# A minibinder for 7,8-dihydroneopterin aldolase, mutation by mutation

The target is a bacterial 7,8-dihydroneopterin aldolase, with the sequence: MVSDKLFLEDVRFYGRHGVTRAEQAVGAWFSVDVELALDLTVAARTDSLGETVDYGTVARRIVEIGMRDRVNLIERLAGLIAEALLRDLPTQEVCVRVRKLTPPLEGLTGTPGVELTRRRS

The starting design is a minibinder of 94 residues: SWKDSGLTKEQVEQAVKMAVEGFDKLIANPEADEEDLRIIKQNAILTLAHSYGVSVKKAKRVFEEKLKEVKGQGSPMKQLKLAFQKSVKELDAQ

A model of the two together, with the target as the first chain:
Amino acid sequence: MVSDKLFLEDVRFYGRHGVTRAEQAVGAWFSVDVELALDLTVAARTDSLGETVDYGTVARRIVEIGMRDRVNLIERLAGLIAEALLRDLPTQEVCVRVRKLTPPLEGLTGTPGVELTRRRS
Amino acid sequence: SWKDSGLTKEQVEQAVKMAVEGFDKLIANPEADEEDLRIIKQNAILTLAHSYGVSVKKAKRVFEEKLKEVKGQGSPMKQLKLAFQKSVKELDAQ
Repeated sequence: MVSDKLFLEDVRFYGRHGVTRAEQAVGAWFSVDVELALDLTVAARTDSLGETVDYGTVARRIVEIGMRDRVNLIERLAGLIAEALLRDLPTQEVCVRVRKLTPPLEGLTGTPGVELTRRRS
Repeated sequence: SWKDSGLTKEQVEQAVKMAVEGFDKLIANPEADEEDLRIIKQNAILTLAHSYGVSVKKAKRVFEEKLKEVKGQGSPMKQLKLAFQKSVKELDAQ
């Protein structure tokens, strides 16, 4: 089992995800963390770009999904991101965490979020 | 990072544009109740804080000051839009 990971933390985009009128019209900031399971043995030994994944490409893809699609649930948003990264990158497993940086309703504090894992079958 | 937010200026400008477009849509649909207005105000304040890398307390203070300046200028939703735009202008200038 591969234990090496490439990760990004706090990839931000502004989007209109959610079920409230405020979220759907005005929008909110979102933060995404991802972990990609990769075998980094060769890249770590050889300094070869071909043996790893470009952080910039991953970040751009996350932002594209976050700004192009509009969904009701951050669970759905996290799923879309995970499926896209599995499809487009040479990784066997991704973990995606999505946080909404603007809490949804009056009297609520904290940062709601979801974390999900997807693997190649 | 722009203004210590961890964001680019382009990201912030697009977020502001999207928020203003959202306000225009809500103004065109005047059936917002008081709970909607409170939620939208909270969203606007937090959007400013995250966009400009300032504390929520500072963003709220700036927003409340601008809201007083525009009191009585149109519907309550229009007043929130105007306060948001004035807050953007002030925080952007800092």

The site centers on target strands that expose R12, Y14 and W29. Nearby lie the target's loop residue R16, a helix bearing R21, A22, E23, A25 and V26, and a loop running from L101 to L108. The binder lays its first helix along Y14, R16 and W29, while its second reaches from the target helix to that loop.

All structures and binding outcomes here are computed predictions, not measurements. Each trial mutates the reference, meaning the best design so far, and is compared with it.

## Trial 1: H50L

The predicted binding outlook for H50L is neutral. Binder H50, in the second helix, rests against target W29 and L101 and hydrogen bonds to the L101 backbone. Leucine keeps the packing but cannot form the bond, which suggests that covering this nonpolar patch is enough. The starting design remains the reference.

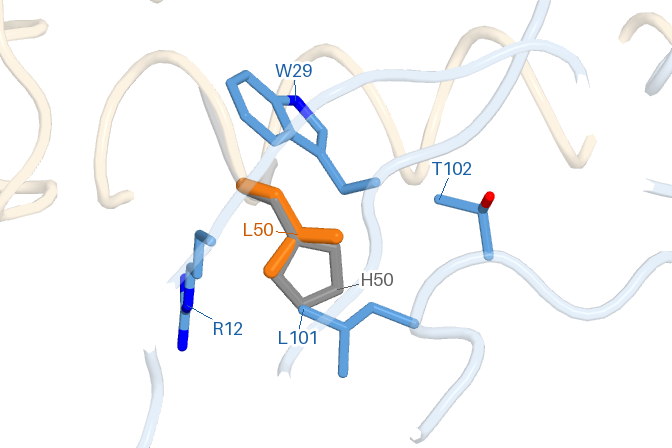
H50L beside target W29, L101 and T102, with the old side chain gray, the new one orange and target residues blue. The close-ups each come from a single predicted structure, whose polar contacts are dashed; the description keeps to bonds found in a majority of the models.

## Trial 2: T47K

The model estimates that T47K greatly diminishes binding. Binder T47, in the second helix, touches target Y14. Lysine keeps that contact, reaches target V26 and hydrogen bonds to the backbone of target G27, but binder D36 loses its salt bridge to target R21. Fitting a long, charged side chain here probably costs more than the new contacts repay, and the mutation is dropped.

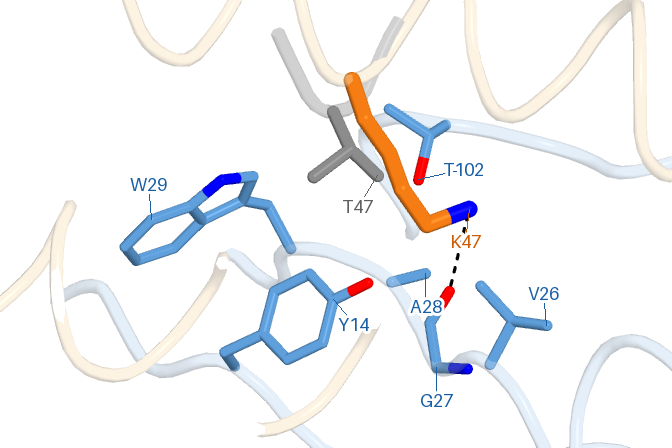
T47K with target Y14, V26, G27 and W29.

## Trial 3: L7F

Of the reference and the L7F variant, the reference is predicted to be the far better binder. Either side chain at this binder loop position lies against target R12 and W29. With phenylalanine, binder Q11 loses its hydrogen bond to the R12 backbone, and binder I39 meets target P104. These small shifts do not explain so large a penalty. Leucine stays.

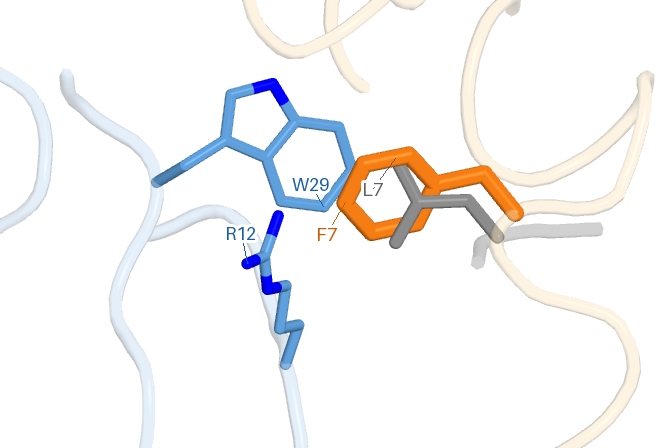
L7F with target R12 and W29.

## Trial 4: A19I

For A19I, the computed verdict is neutral for binding. Binder A19, in the first helix, only grazes target Y14 and V26, whereas isoleucine settles against Y14. Binder E31 and D33 also gain polar contacts with target R21, while binder I40 leaves target A22. The added contacts bring no net advantage, so the reference stands.

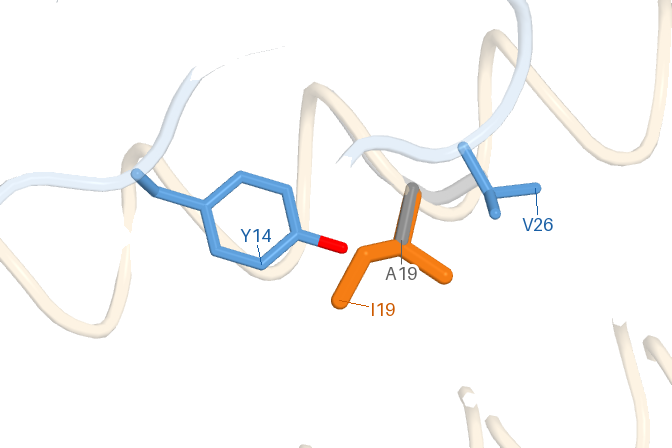
A19I with target Y14 and V26.

## Trial 5: N43L

The N43L variant is predicted to engage the target more strongly than the reference does. Binder N43, in the second helix, makes only marginal contact with target A22, G27 and T102. Leucine fits against target A22, E23 and P104, bridging the helix and the loop. Binder I39 also gains contact with A22 and P104, and binder Q42 with P104. A nonpolar side chain probably fills this space better than an amide, which is costly to strip of water without a bonding partner. N43L is carried forward.

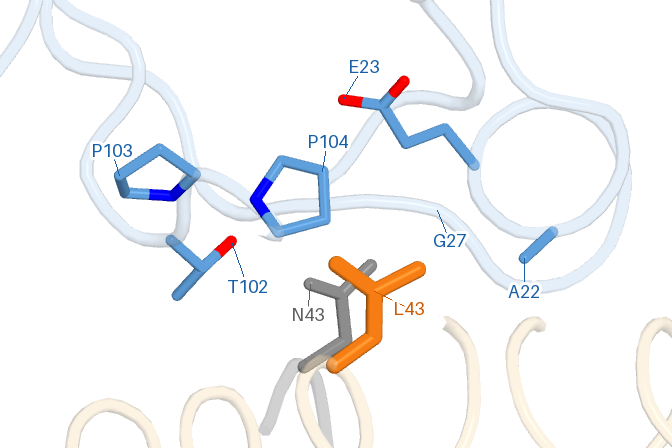
N43L with target A22, E23, T102 and P104.

## Trial 6: A15P/L46Q

The predicted outlook for A15P/L46Q is strongly negative. In the first helix, proline keeps alanine's contacts with target Y14 and W29, but binder L7 pulls away from target R12 and W29, and binder Q11 loses its hydrogen bond. In the second helix, glutamine retains leucine's contact with target T102 but not P103. Proline lacks a backbone amide hydrogen and may distort the helix, although neither mutation is tested alone. Both are dropped.

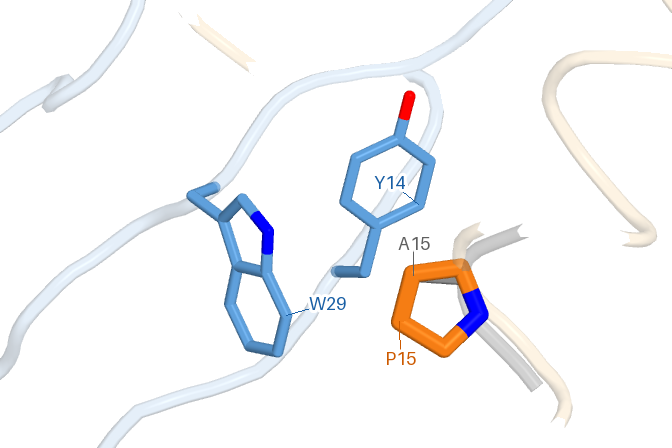
A15P with target Y14 and W29.

## Trial 7: T47A

The model estimates that T47A leaves binding about unchanged. Alanine gives up most of threonine's contact with target Y14. Elsewhere, binder I39 and Q42 part from target P104, and the backbone of binder N29 bonds to target R21. Taken with T47K, this suggests that position 47 accepts a smaller side chain more readily than a long, charged one. The reference keeps threonine.

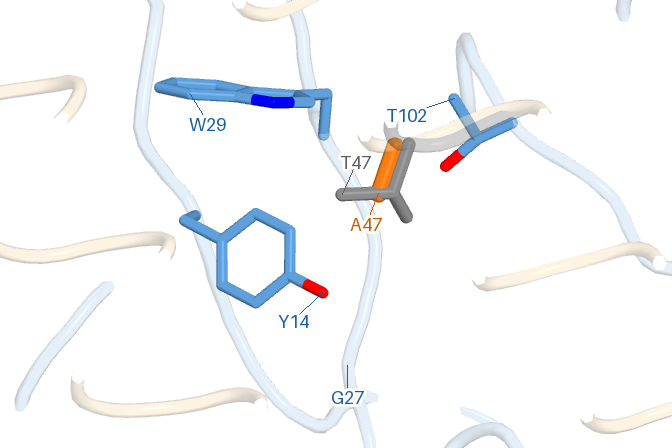
T47A with target Y14, G27, W29 and T102.

## Trial 8: L7I

Between the reference and the L7I variant, neither is predicted to bind better. Isoleucine covers target R12 and W29 as leucine does, though binder I39 and Q42 lose touch with target P104. An aliphatic side chain of the same size appears to serve equally well in this loop, and leucine is retained.

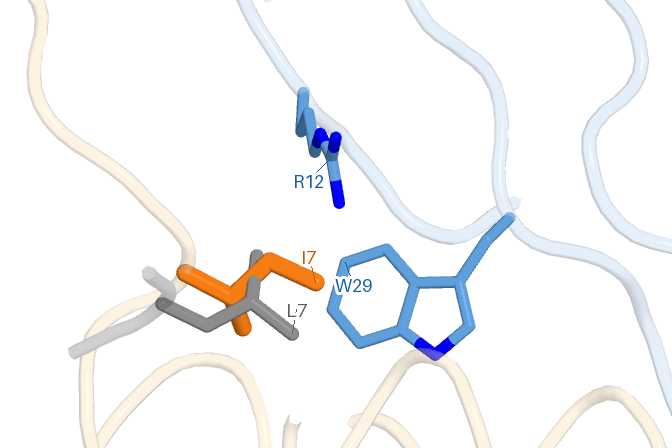
L7I with target R12 and W29.

## Trial 9: Q11A

The computed verdict on Q11A is neutral. Binder Q11, in the first helix, hydrogen bonds to the backbone of target R12, while alanine merely brushes target W29. The bond seems dispensable, perhaps because water can replace it, so its loss alone is unlikely to account for the L7F result. The reference is unchanged.

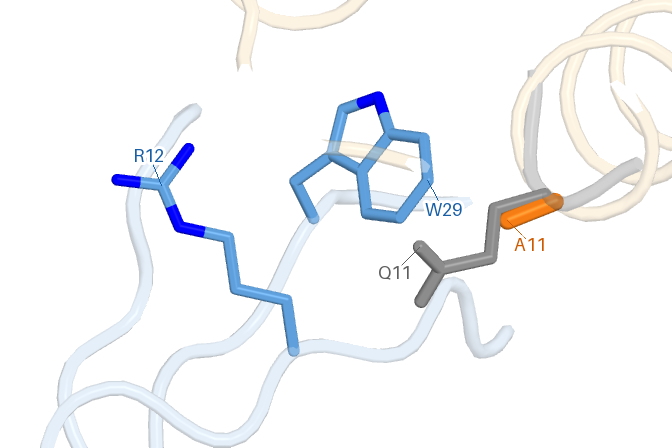
Q11A with target R12 and W29.

## Trial 10: A15S

The A15S variant is expected to engage the target about as strongly as the reference does. Serine sits against target Y14 and W29 just as alanine does, and binder N29 and R38 pick up contacts with target R21 and E106, respectively. The hydroxyl is apparently small enough to fit beside the aromatic rings, but it offers no advantage. Alanine stays.

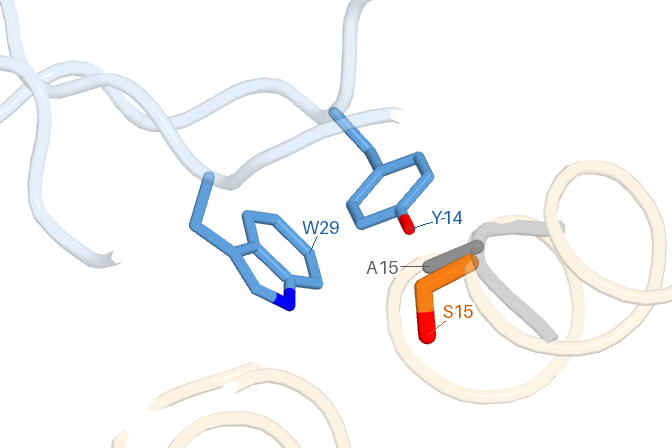
A15S with target Y14 and W29.

## Trial 11: M18V/G22M

For M18V/G22M, the predicted outlook is strongly negative. In the reference's first helix, M18 lies across target Y14 and R16 and bonds to R16 through its backbone, while G22 sits lightly against target R16, A25 and V26. The variant cannot be placed reliably on the target, so its contacts are unknown. Valine may lack the reach needed at 18, or methionine may crowd the target helix at 22, and the pair does not separate these possibilities. Neither is kept.

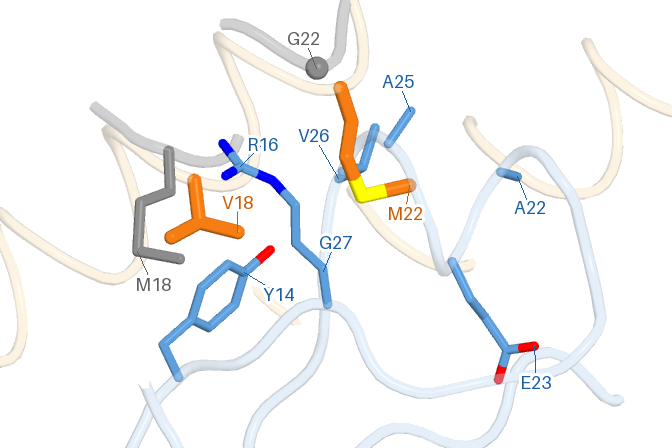
M18V/G22M laid onto the reference's pose, with target Y14, R16, A25 and V26.

## Trial 12: L7F/L46F

The model estimates essentially no change in binding for L7F/L46F. Each phenylalanine keeps the target partners of the leucine it replaces: R12 and W29 for position 7, and T102 and P103 for position 46. Binder T47 gains a hydrogen bond to target Y14, while binder Q11 loses its bond and binder I39 and Q42 leave target P104. The penalty of L7F in trial 3 therefore depends on context. L46F, the N43L background or both could offset it. The reference stands.

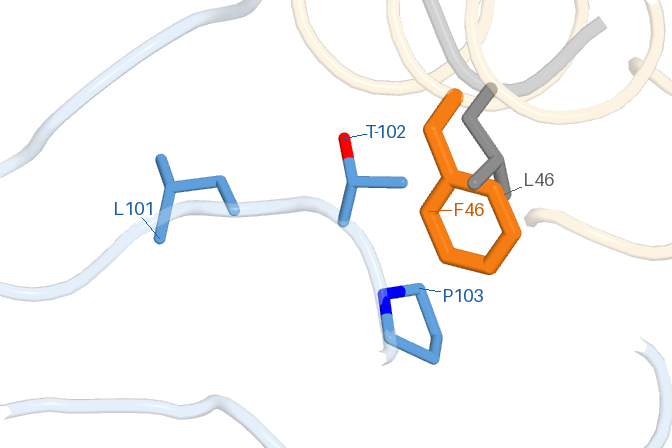
L46F with target L101, T102 and P103.

## Trial 13: I39T

Of the reference and the I39T variant, neither emerges as the better predicted binder. Binder I39, in the second helix, touches target T20, A22 and P104. Threonine is smaller but similarly branched, and it holds A22 and P104 while losing T20. That lost contact seems to matter little. Isoleucine is retained.

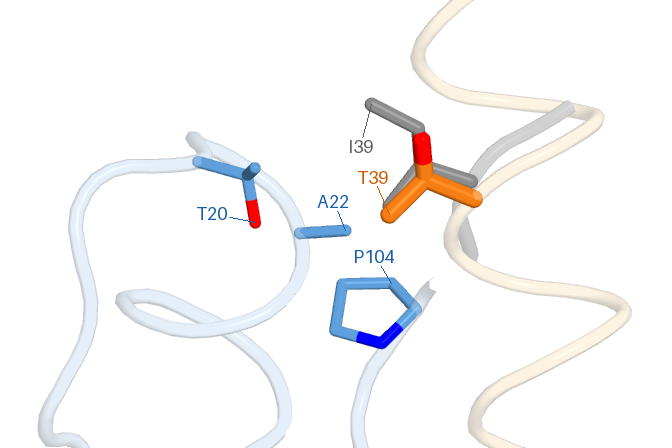
I39T with target T20, A22 and P104.

## Trial 14: L46R/H50L

The computed verdict on L46R/H50L is stabilizing for binding. Binder L46 offers only nonpolar contact with target T102 and P103. Arginine still lies along T102 and also hydrogen bonds to the target backbone at P103, L105 and L108. Its guanidinium group is a versatile donor, well suited to a loop's free carbonyls. Binder L50 keeps histidine's contacts with target W29, L101 and T102, without the bond to L101.

Because H50L alone is neutral in the starting design, arginine is the likelier source of the gain, but it is not tested alone and the two may cooperate. Both mutations join N43L in the reference.

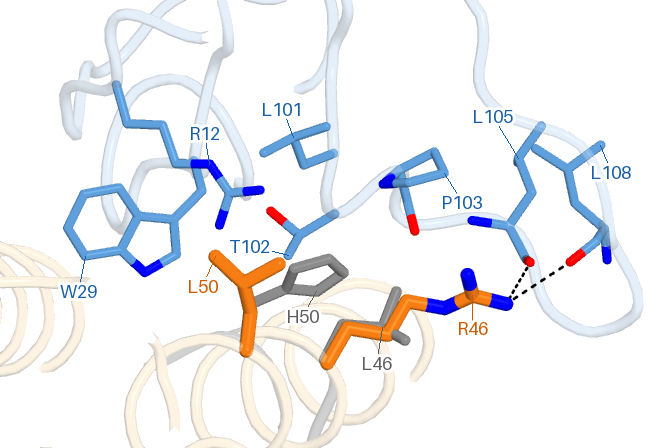
L46R/H50L with target W29, L101, T102, P103, L105 and L108.

## Trial 15: T47A

In this new background, the T47A variant is predicted to engage the target about as strongly as the reference does. Binder T47 now only skims target Y14, W29 and T102, and alanine does the same. As in trial 7, threonine's extra atoms appear to contribute little. The mutation is not adopted.

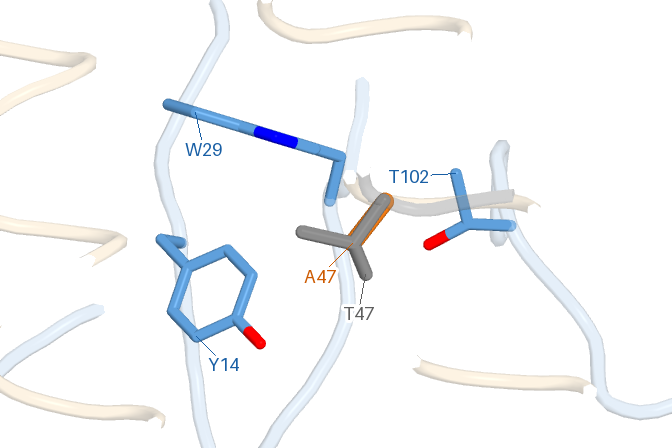
T47A with target Y14, W29 and T102.

## Trial 16: Q11S

The predicted outlook for Q11S is neutral. The shorter serine loses glutamine's hydrogen bond to the backbone of target R12 and has only faint contact with target W29. This agrees with Q11A in suggesting that the interface does not depend on that bond. Glutamine stays.

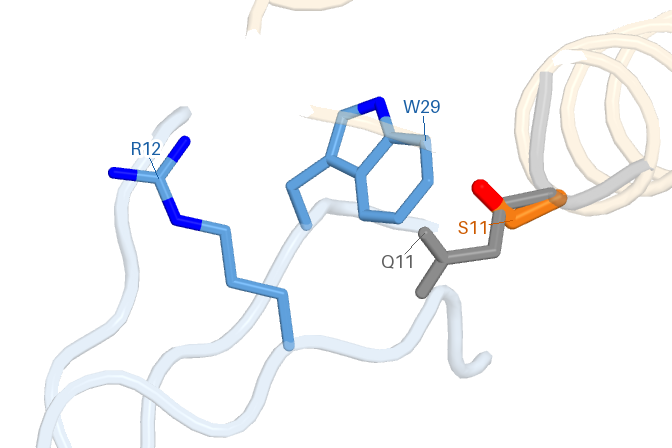
Q11S with target R12 and W29.

## Trial 17: I40S

The model estimates that I40S boosts binding. Binder I40, in the second helix, presses against target V26, whereas serine scarcely reaches target A22 or V26. Binder L43, one turn along the helix, takes up contact with V26 instead. Removing bulk may let L43 seat more fully against the target helix, so a position can give up its own contact while the interface benefits. I40S is carried forward.

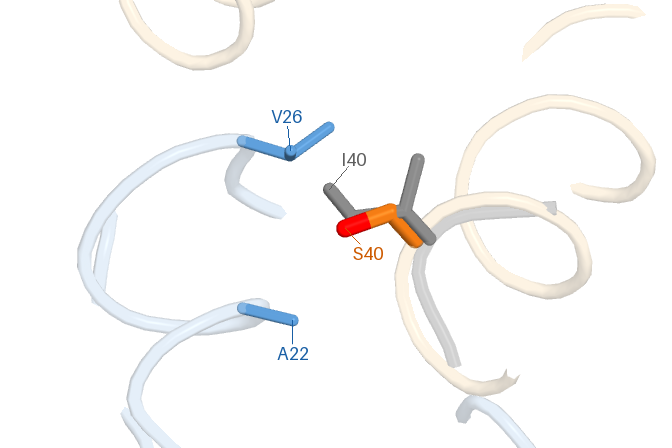
I40S with target A22 and V26.

## Trial 18: K25M/R46K

Between the reference and the K25M/R46K variant, the prediction favors neither. In the first helix, methionine removes the positive charge that binder K25 holds near target R16, and it touches target A25. At binder position 46, lysine keeps the hydrogen bonds to the target backbone at P103 and L105, but loses the bond to L108 and the packing against L105. A gain and a loss may cancel, or both effects may be small. Neither mutation is kept.

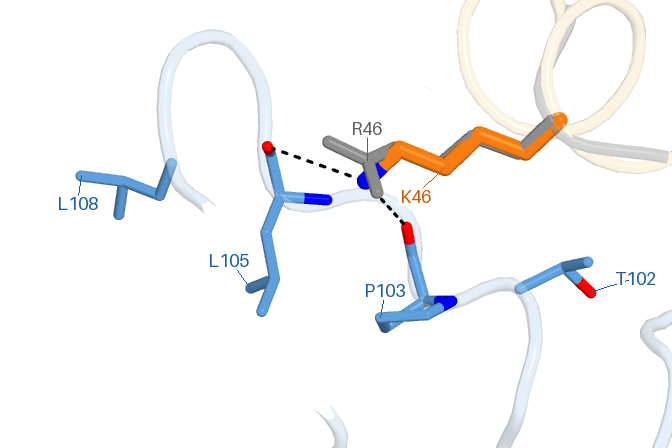
R46K with target T102, P103, L105 and L108.

## The resulting design

The best design overall is I40S/N43L/L46R/H50L, which is predicted to bind far better than the starting design and has a confidently modeled interface. All four mutations lie in the second helix.

Its sequence is: SWKDSGLTKEQVEQAVKMAVEGFDKLIANPEADEEDLRISKQLAIRTLALSYGVSVKKAKRVFEEKLKEVKGQGSPMKQLKLAFQKSVKELDAQ

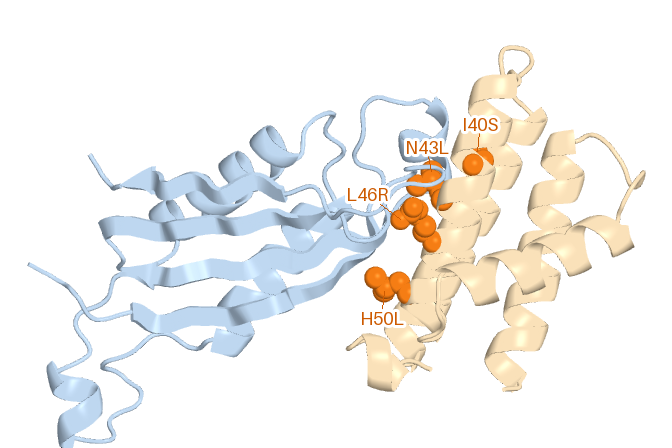
The final complex, with the target pale blue, the binder pale orange and the side chains of I40S/N43L/L46R/H50L as orange spheres.

## What this target wants from a binder

The predictions favor nonpolar cover over target Y14 and W29, supplied by binder L7, A15, M18 and L50. Isoleucine also serves at 7, serine at 15 and histidine at 50. Around this patch, binder E21 forms a salt bridge with target R16, and binder D33 and D36 pair with target R21, although no trial mutates these acidic residues.

On the binder's second helix, the predictions favor leucine at 43 to span the target helix and P104, along with a small residue such as serine at 40. At 46 they favor a long hydrogen bond donor that reaches the target backbone from P103 to L108, as arginine does in combination with L50. Binder position 11 tolerates alanine or serine, 39 tolerates threonine, and 47 can be threonine or alanine.

The predictions argue against lysine at binder position 47 and against the pairs A15P/L46Q and M18V/G22M, whose members are not tested separately. Phenylalanine at 7 is a risk that depends on the surrounding sequence, so an aliphatic side chain is the safer choice there.